# Substitutions in a nanobody against a Burkholderia LprI family protein

The target is a lysozyme inhibitor LprI family protein from Burkholderia, possibly a single domain of it.

Target sequence: MEAVRRCVLDQQLQQIDSAYRSLARKLRQRNPDAAAQLAKSQTGWAGFAGDTCDYVKTTNPQQMIPSDAWLNCWVDFSRARGRILKKWEAQLTQPN

Starting nanobody, numbered sequentially along the chain: EVQLVESGGGLVQAGGSLRLSCVASGITISNRYMAWYRQPPGNERDWVATIYDDSTNYADSVKGRFTVSRDNAKNTLYLQMNSLEPEDTATYYCWDMRDYIWGQGTLVTVSS

Predicted starting complex, target first:
């Protein structure tokens, strides 16, 4: 169970890194201030996810193995972050 | 402030070995989810290996040749690279998930 959750998290984090770098590259070319804001957003996201998942591990409301609760929490945050980064990049390259 | 500094890169012949180090400051690395990535010249950054507590995972291309480990007393993450091939040529980066911090990288060149 942990090995499966670990593999899922590894994959999601790789997808976030790819999506983040692609968006950041396009922003640097168009608006360096926005690229700096994105960098702050990424660090802020990781800090928020980390604090939240530490809280979930501690409180363990579903009474899981604590490391599994922590991994599930990070997987959920990572999937959501990956989706929003991809959405922002698509919006950057599409007419409104 | 949180910092990761890689070292140990250099020029090595195919078949050789290197050990990379990633020294952390501003955080304690024990039990953290950390990874090694690499960026071949002219290419995108690729995942290499991950460690969380004592659990490790590797990209298929390095499995059996590379080993990630950490020394909590030295606050240092290691990547032992054996049986090196020219395709392993890249800048190697360490990464910390919790703070989303990348090191500056260390260049590994594997010659034929």
């Amino acid at each position: 169970m942990e090995a499966v959750r670990r593999c899922v998290l590894d994959q999601q984090l790789q997808q976030i890194d790819s999506a983040y770098r692609s968006l950041a590259r396009k922003l640097r070319q168009r608006n360096p201030d926005a690229a700096a804001q994105l960098a702050k957003s990424q660090t802020g996201w990781a800090g928020f996810a980390g604090d939240t998942c530490d809280y979930v591990k501690t409180t363990n409301p579903q009474q899981m193995i604590p490391s599994d609760a922590w991994l599930n929490c990070w997987v959920d945050f990572s999937r959501a972050r990956g989706r929003i980064l991809k959405k922002w990049e698509a919006q950057l390259t599409q007419p409104n | 402030e949180v910092q990761l500094v890689e070292s140990g890169g250099g020029l090595v012949q195919a078949g050789g070995s290197l050990r990379l180090s990633c020294v952390a400051s501003g955080i304690t690395i024990s039990n953290r989810y950390m990874a090694w990535y690499r960026q071949p010249p002219g290419n995108e950054r690729d995942w290499v290996a991950t460690i969380y507590d004592d659990s490790t995972n590797y990209a298929d291309s390095v499995k059996g040749r590379f080993t990630v480990s950490r020394d909590n007393a030295k606050n240092t993450l290691y990547l032992q690279m054996n049986s090196l091939e020219p395709e392993d040529t890249a800048t190697y980066y360490c990464w910390d998930m919790r703070d989303y911090i990348w090191g500056q990288g260390t260049l590994v060149t594997v010659s034929s």

All structures and binding changes here are computed by a model that predicts each variant's interface; none is measured.

## Trial 1: M97L

M97L is predicted to improve binding greatly over the starting design. In the binder's CDR3, methionine lies against target L13, W70 and W74. Leucine gives up W70 but keeps the other two, and its shorter, less flexible side chain may suit this hydrophobic patch better. Elsewhere, binder T50 and Y100 gain hydrogen bonds to target R6 and D17, respectively. This variant becomes the reference, the design on which further substitutions are made and judged.

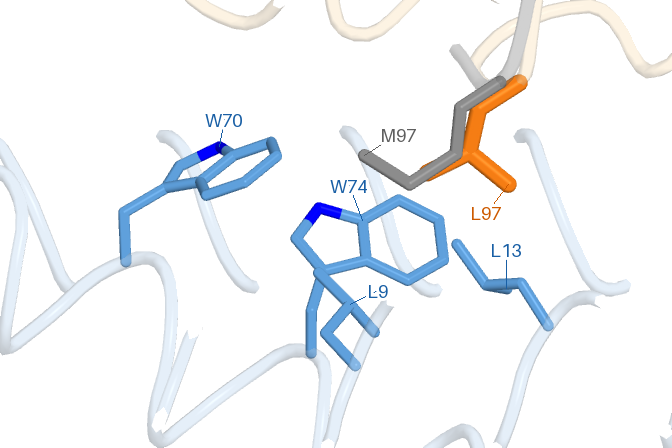
M97L with target L9, L13, W70 and W74; in the close-ups, old side chains are gray, new ones orange and target residues blue. In every panel, a dashed line is a polar contact in that particular model; the discussion ignores those that don't recur across predictions.

## Trial 2: T50I + Y52I

The predicted effect of T50I + Y52I is strongly negative. In the reference's CDR2, T50 hydrogen-bonds to target R6 and D10, while Y52 bonds to target K57 and rests on W70. Isoleucine has no hydroxyl to make such bonds, but the variant cannot be placed reliably on the target, so its contacts are unknown. The reference stands.

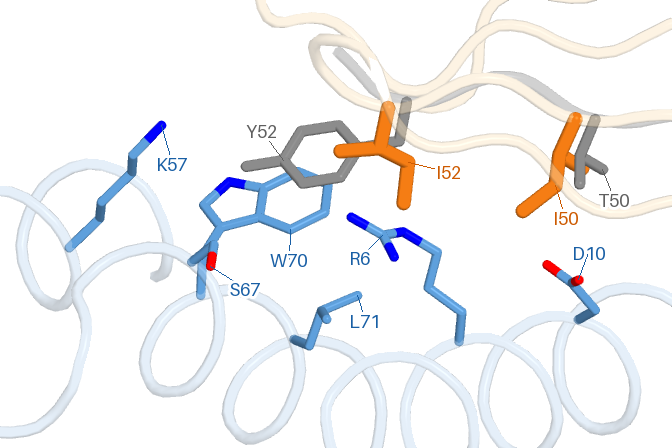
T50I and Y52I with target R6, D10, K57, S67, W70 and L71.

## Trial 3: Y52K + Y100W

Together, Y52K + Y100W are predicted to improve binding. In CDR3, tryptophan gives up tyrosine's hydrogen bonds to target D17 and Q42 and its contact with Y20, but spreads across I16, D17, Q42, W45 and A46. Binder K52 still touches target W70, although it puts a positive charge near target K57. The broader ring plausibly outweighs that repulsion, but the effects are not separated. Both substitutions enter the reference.

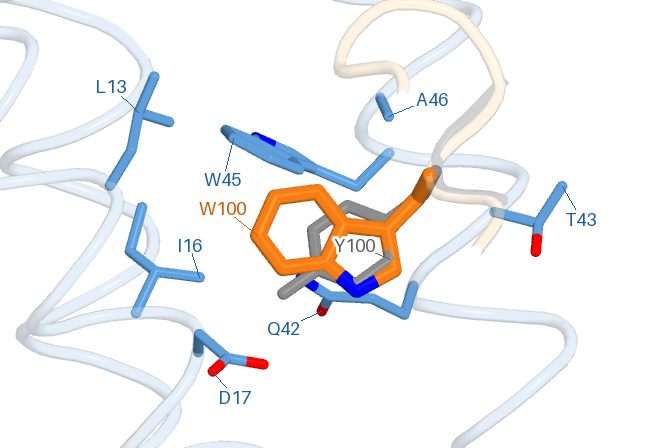
Y100W with target L13, I16, D17, Q42, T43, W45 and A46.

## Trial 4: K52V + D99E

K52V + D99E also has a positive predicted effect. Valine removes the like-charge pairing with target K57 and nestles against M1 and R6 as well as W70. Binder position 99, in CDR3, only grazes target T43 before and after, so valine is the likelier cause. Binder R98 also recovers a salt bridge to target D54 lost in trial 3. The pair is carried into the reference.

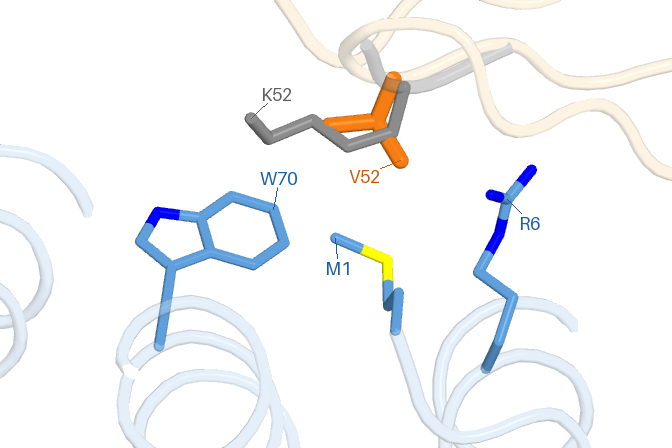
K52V with target M1, R6 and W70.

## Trial 5: I51V + L97F

A large impairment of binding is predicted for I51V + L97F. Binder I51, in CDR2, scarcely reaches target R6, whereas L97 sits against target L13 and W74. An aromatic ring may be too bulky there, though no dependable model of the complex emerges to show it, and I51V could contribute. Neither is kept.

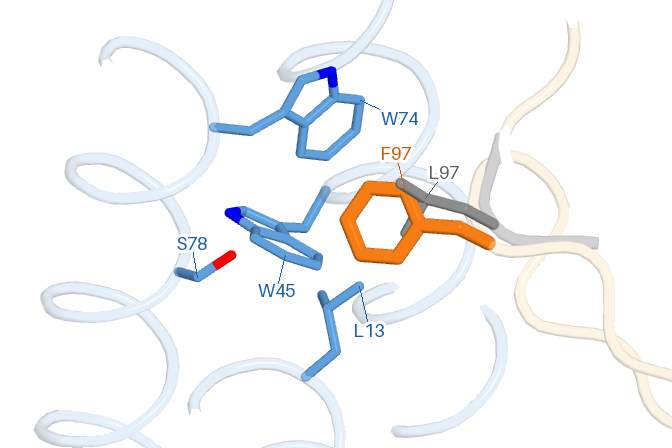
L97F with target L13, W45, W74 and S78.

## Trial 6: T50Y

T50Y is predicted to impair binding severely. Threonine hydrogen-bonds to both target R6 and D10, while tyrosine engages only R6. Binder S55 also loses its backbone hydrogen bond to target R6, and binder Y33 leaves target L9. The large ring probably disturbs a closely fitted polar cluster, so the reference keeps threonine.

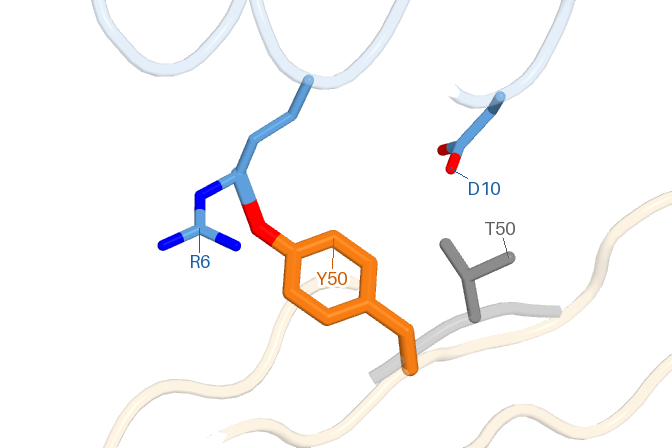
T50Y with target R6 and D10.

## Trial 7: T50I + E99G

For T50I + E99G, the predicted effect is strongly negative. Isoleucine still touches target D10 but makes no hydrogen bond to it or to R6. Glycine, like glutamate, merely skims target T43, which points toward position 50 without isolating it. Both are discarded.

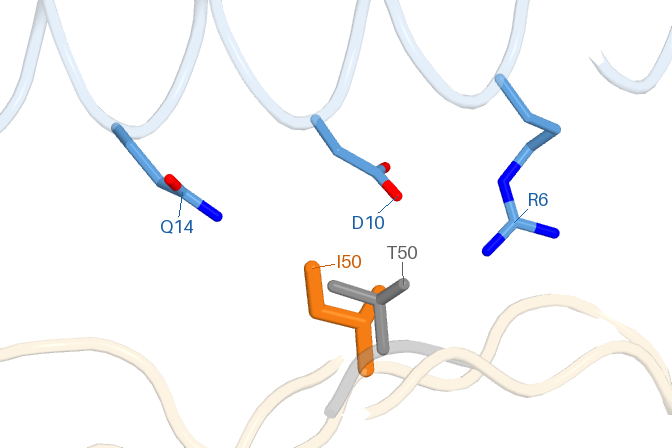
T50I with target R6, D10 and Q14.

## Trial 8: I51E + S55N

I51E + S55N leaves predicted binding about the same. Binder position 51 remains peripheral, and asparagine at 55 in CDR2 reproduces serine's hydrogen bonding to target R6. Binder T50 loses its bonds to target R6 and D10, however, and the contacts do not explain why this costs so little. The reference is unchanged.

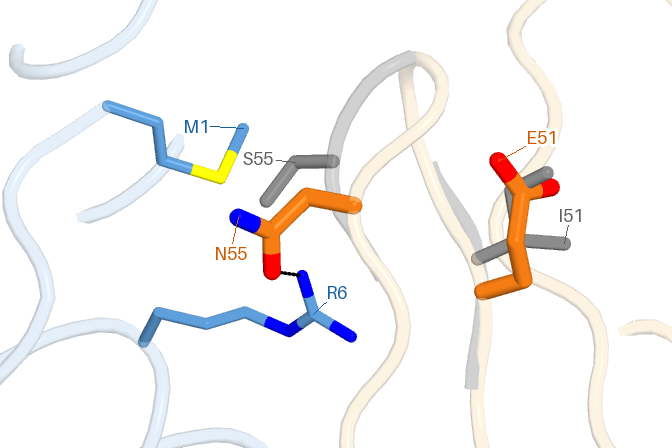
I51E and S55N with target M1 and R6.

## Trial 9: V52K + L97Y

Predicted binding is greatly impaired by V52K + L97Y. Lysine keeps target W70 but loses M1 and R6. Tyrosine keeps target L13 and gains a hydrogen bond to D10, but abandons W74. The new bond apparently cannot make up for poorer packing, though the share of each substitution is unknown. Neither is adopted.

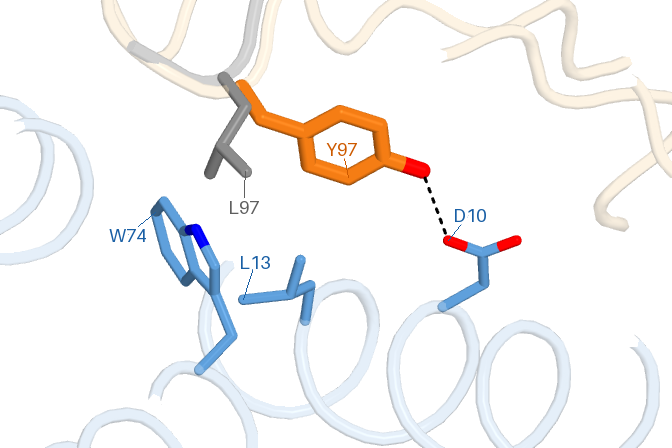
L97Y with target D10, L13 and W74.

## Trial 10: N57Y

N57Y has a large negative predicted effect. In CDR2, asparagine hydrogen-bonds to target D10; tyrosine bonds to target R6 instead, and binder T50 loses its hold on both. Since trial 8 tolerates that loss at T50, the missing asparagine bond or the ring's bulk may matter more. The reference retains N57.

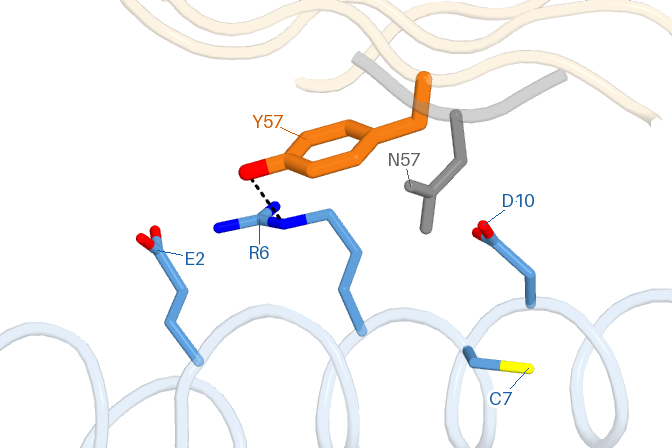
N57Y with target E2, R6, C7 and D10.

## Trial 11: T50I

On its own, T50I is predicted to impair binding sharply, so it could suffice to explain trials 2 and 7. Isoleucine is branched like threonine, but replaces the hydroxyl bonded to target R6 and D10 with a larger hydrocarbon group. Binder V52, N57 and W95 also lose packing contacts. Nonpolar bulk beside these charges seems a poor fit, and threonine stays.

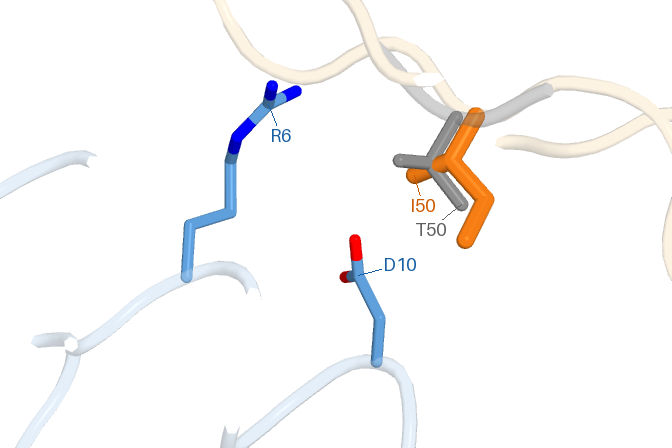
T50I with target R6 and D10.

## Trial 12: W100T

The predicted effect of W100T is strongly negative. Threonine reaches only target A46, leaving I16, D17, Q42 and W45 without the ring that covered them. This surface appears to need a large side chain, consistent with the improvement in trial 3. The reference keeps tryptophan.

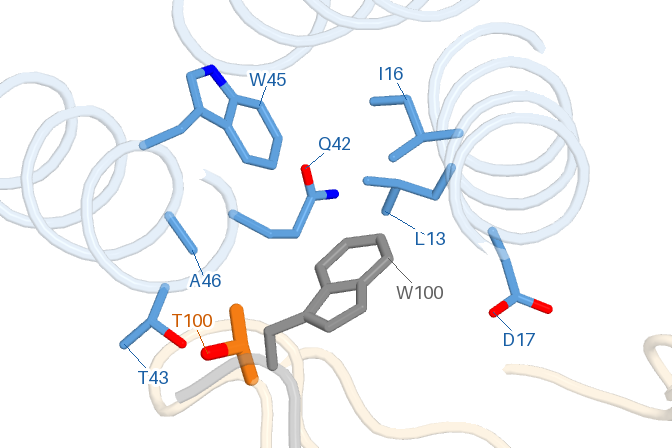
W100T with target L13, I16, D17, Q42, T43, W45 and A46.

## Trial 13: Y33F

Y33F is predicted to impair binding, though more moderately. In CDR1, phenylalanine preserves the ring's contacts with target L9, L13 and W70 but lacks the hydroxyl that bonds to D10. Because the side chains differ only in that group, the hydrogen bond is the probable reason. Tyrosine is retained.

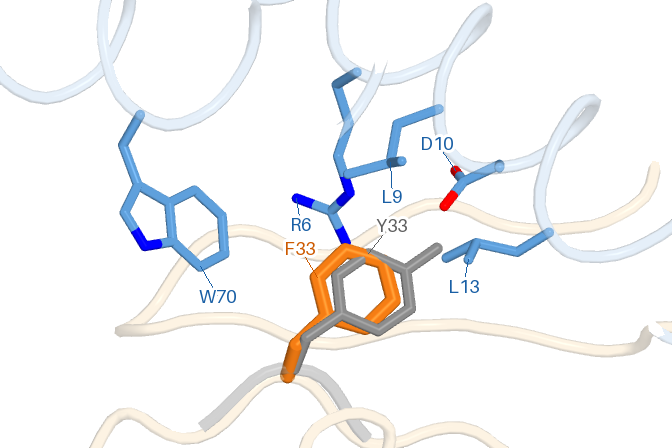
Y33F with target R6, L9, D10, L13 and W70.

## Trial 14: V52M

With V52M, the predicted effect is negative. Methionine keeps target W70 and reaches L71, but lets go of M1 and R6, while binder T50 and N57 also lose contacts with R6. Compact valine seems to fit here better than a long, flexible chain, and it remains in the reference.

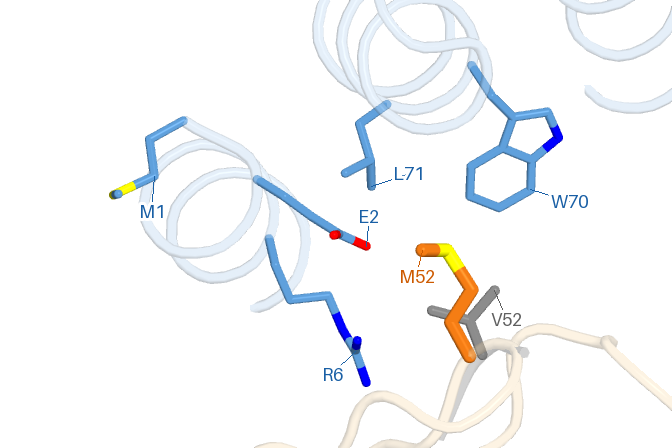
V52M with target M1, E2, R6, W70 and L71.

## Trial 15: T56K + E99N

No appreciable change in binding is predicted for T56K + E99N. Binder position 56, in CDR2, just brushes target R6 before and after, as position 99 does target T43. Both probably lie too far toward the rim for their charges to matter. The reference stands.

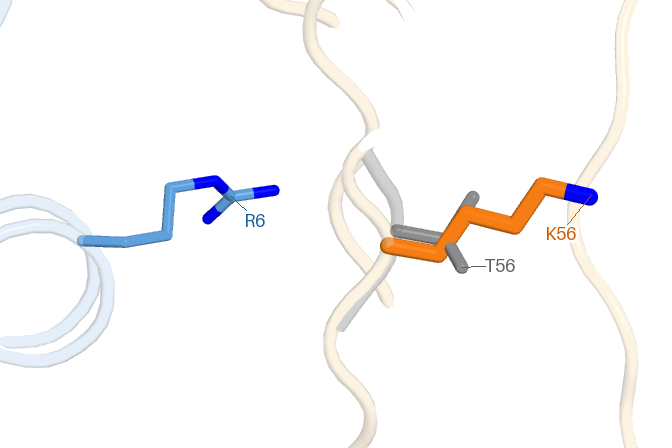
T56K with target R6.

## Trial 16: Y33L + W95I

Y33L + W95I is predicted to impair binding greatly. Binder Y33 and CDR3's W95 both lean on target L13, and Y33 also contacts L9, W70 and D10. Smaller aliphatic side chains would cover less surface and forfeit the hydrogen bond to D10, but the variant's placement is too uncertain to confirm this. Neither is carried forward.

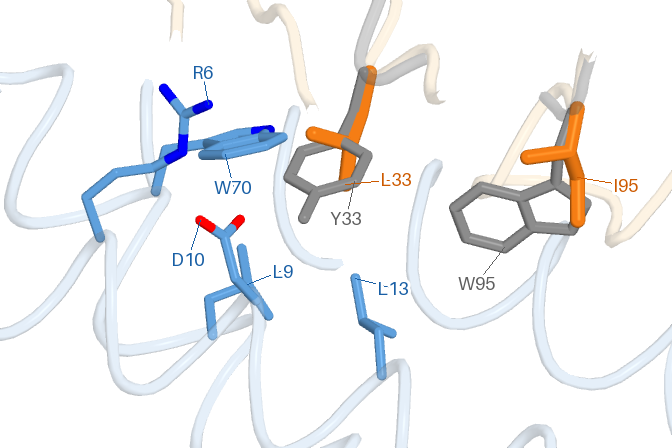
Y33L and W95I, laid onto the earlier design's pose, with target R6, L9, D10, L13 and W70.

## Trial 17: D53A + R98K

Predicted binding is essentially unchanged by D53A + R98K. Alanine in CDR2 gives up only marginal contacts with target M1 and K57. In CDR3, lysine preserves arginine's salt bridges to target D51 and D54 and adds a backbone hydrogen bond with target G47, suggesting that either positive side chain serves. The reference is kept.

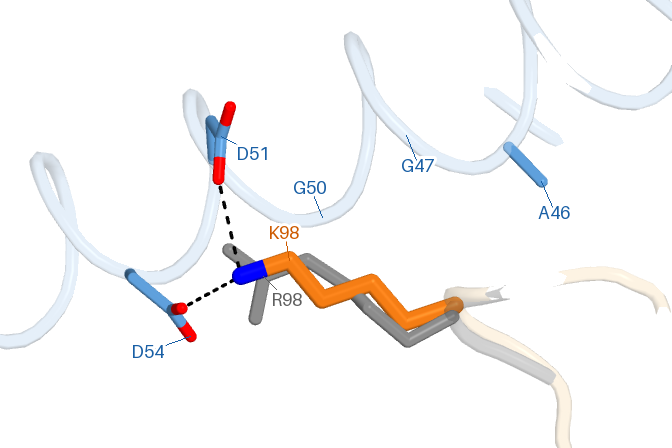
R98K with target A46, G47, G50, D51 and D54.

## The resulting design

The best design is the reference from trial 4, carrying Y52V + M97L + D99E + Y100W. Its interface is modelled with confidence, and it is predicted to bind far better than the starting nanobody.

Final sequence: EVQLVESGGGLVQAGGSLRLSCVASGITISNRYMAWYRQPPGNERDWVATIVDDSTNYADSVKGRFTVSRDNAKNTLYLQMNSLEPEDTATYYCWDLREWIWGQGTLVTVSS

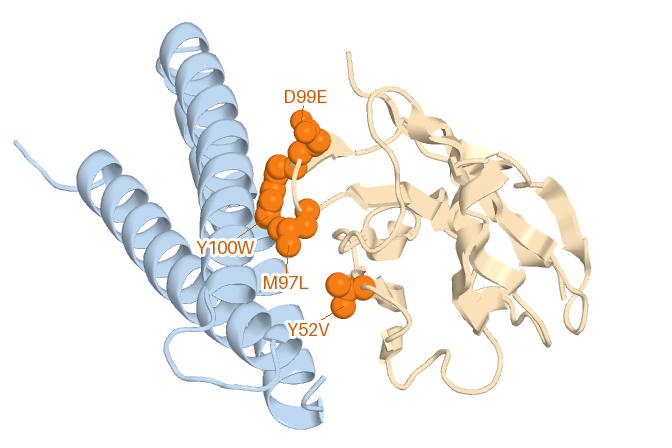
The whole final complex, with the target pale blue, the binder pale orange and side chains that differ from the start as orange spheres.

## What this target wants from a binder

Around target R6 and D10, the predictions favor small polar residues at binder positions 50 and 57, threonine and asparagine, together with a tyrosine at 33 that both packs and hydrogen-bonds. Serine or asparagine appears to serve at 55.

On the target's hydrophobic surfaces, they favor matching size to the site: valine at binder 52 against M1, R6 and W70, leucine at 97 against L13 and W74, and tryptophan at 100 across I16, D17, Q42, W45 and A46. Binder W95 also covers target L13, though it is never changed alone. Arginine or lysine at binder 98 complements target D51 and D54, while binder 51, 53, 56 and 99 seem tolerant in the paired trials.

The predictions argue against bulky or nonpolar residues at binder 50, a ring at 57, a long chain at 52, a small residue at 100 and removal of the hydroxyl at 33. Aromatic residues at 97 also look unfavorable, although they appear only alongside other substitutions.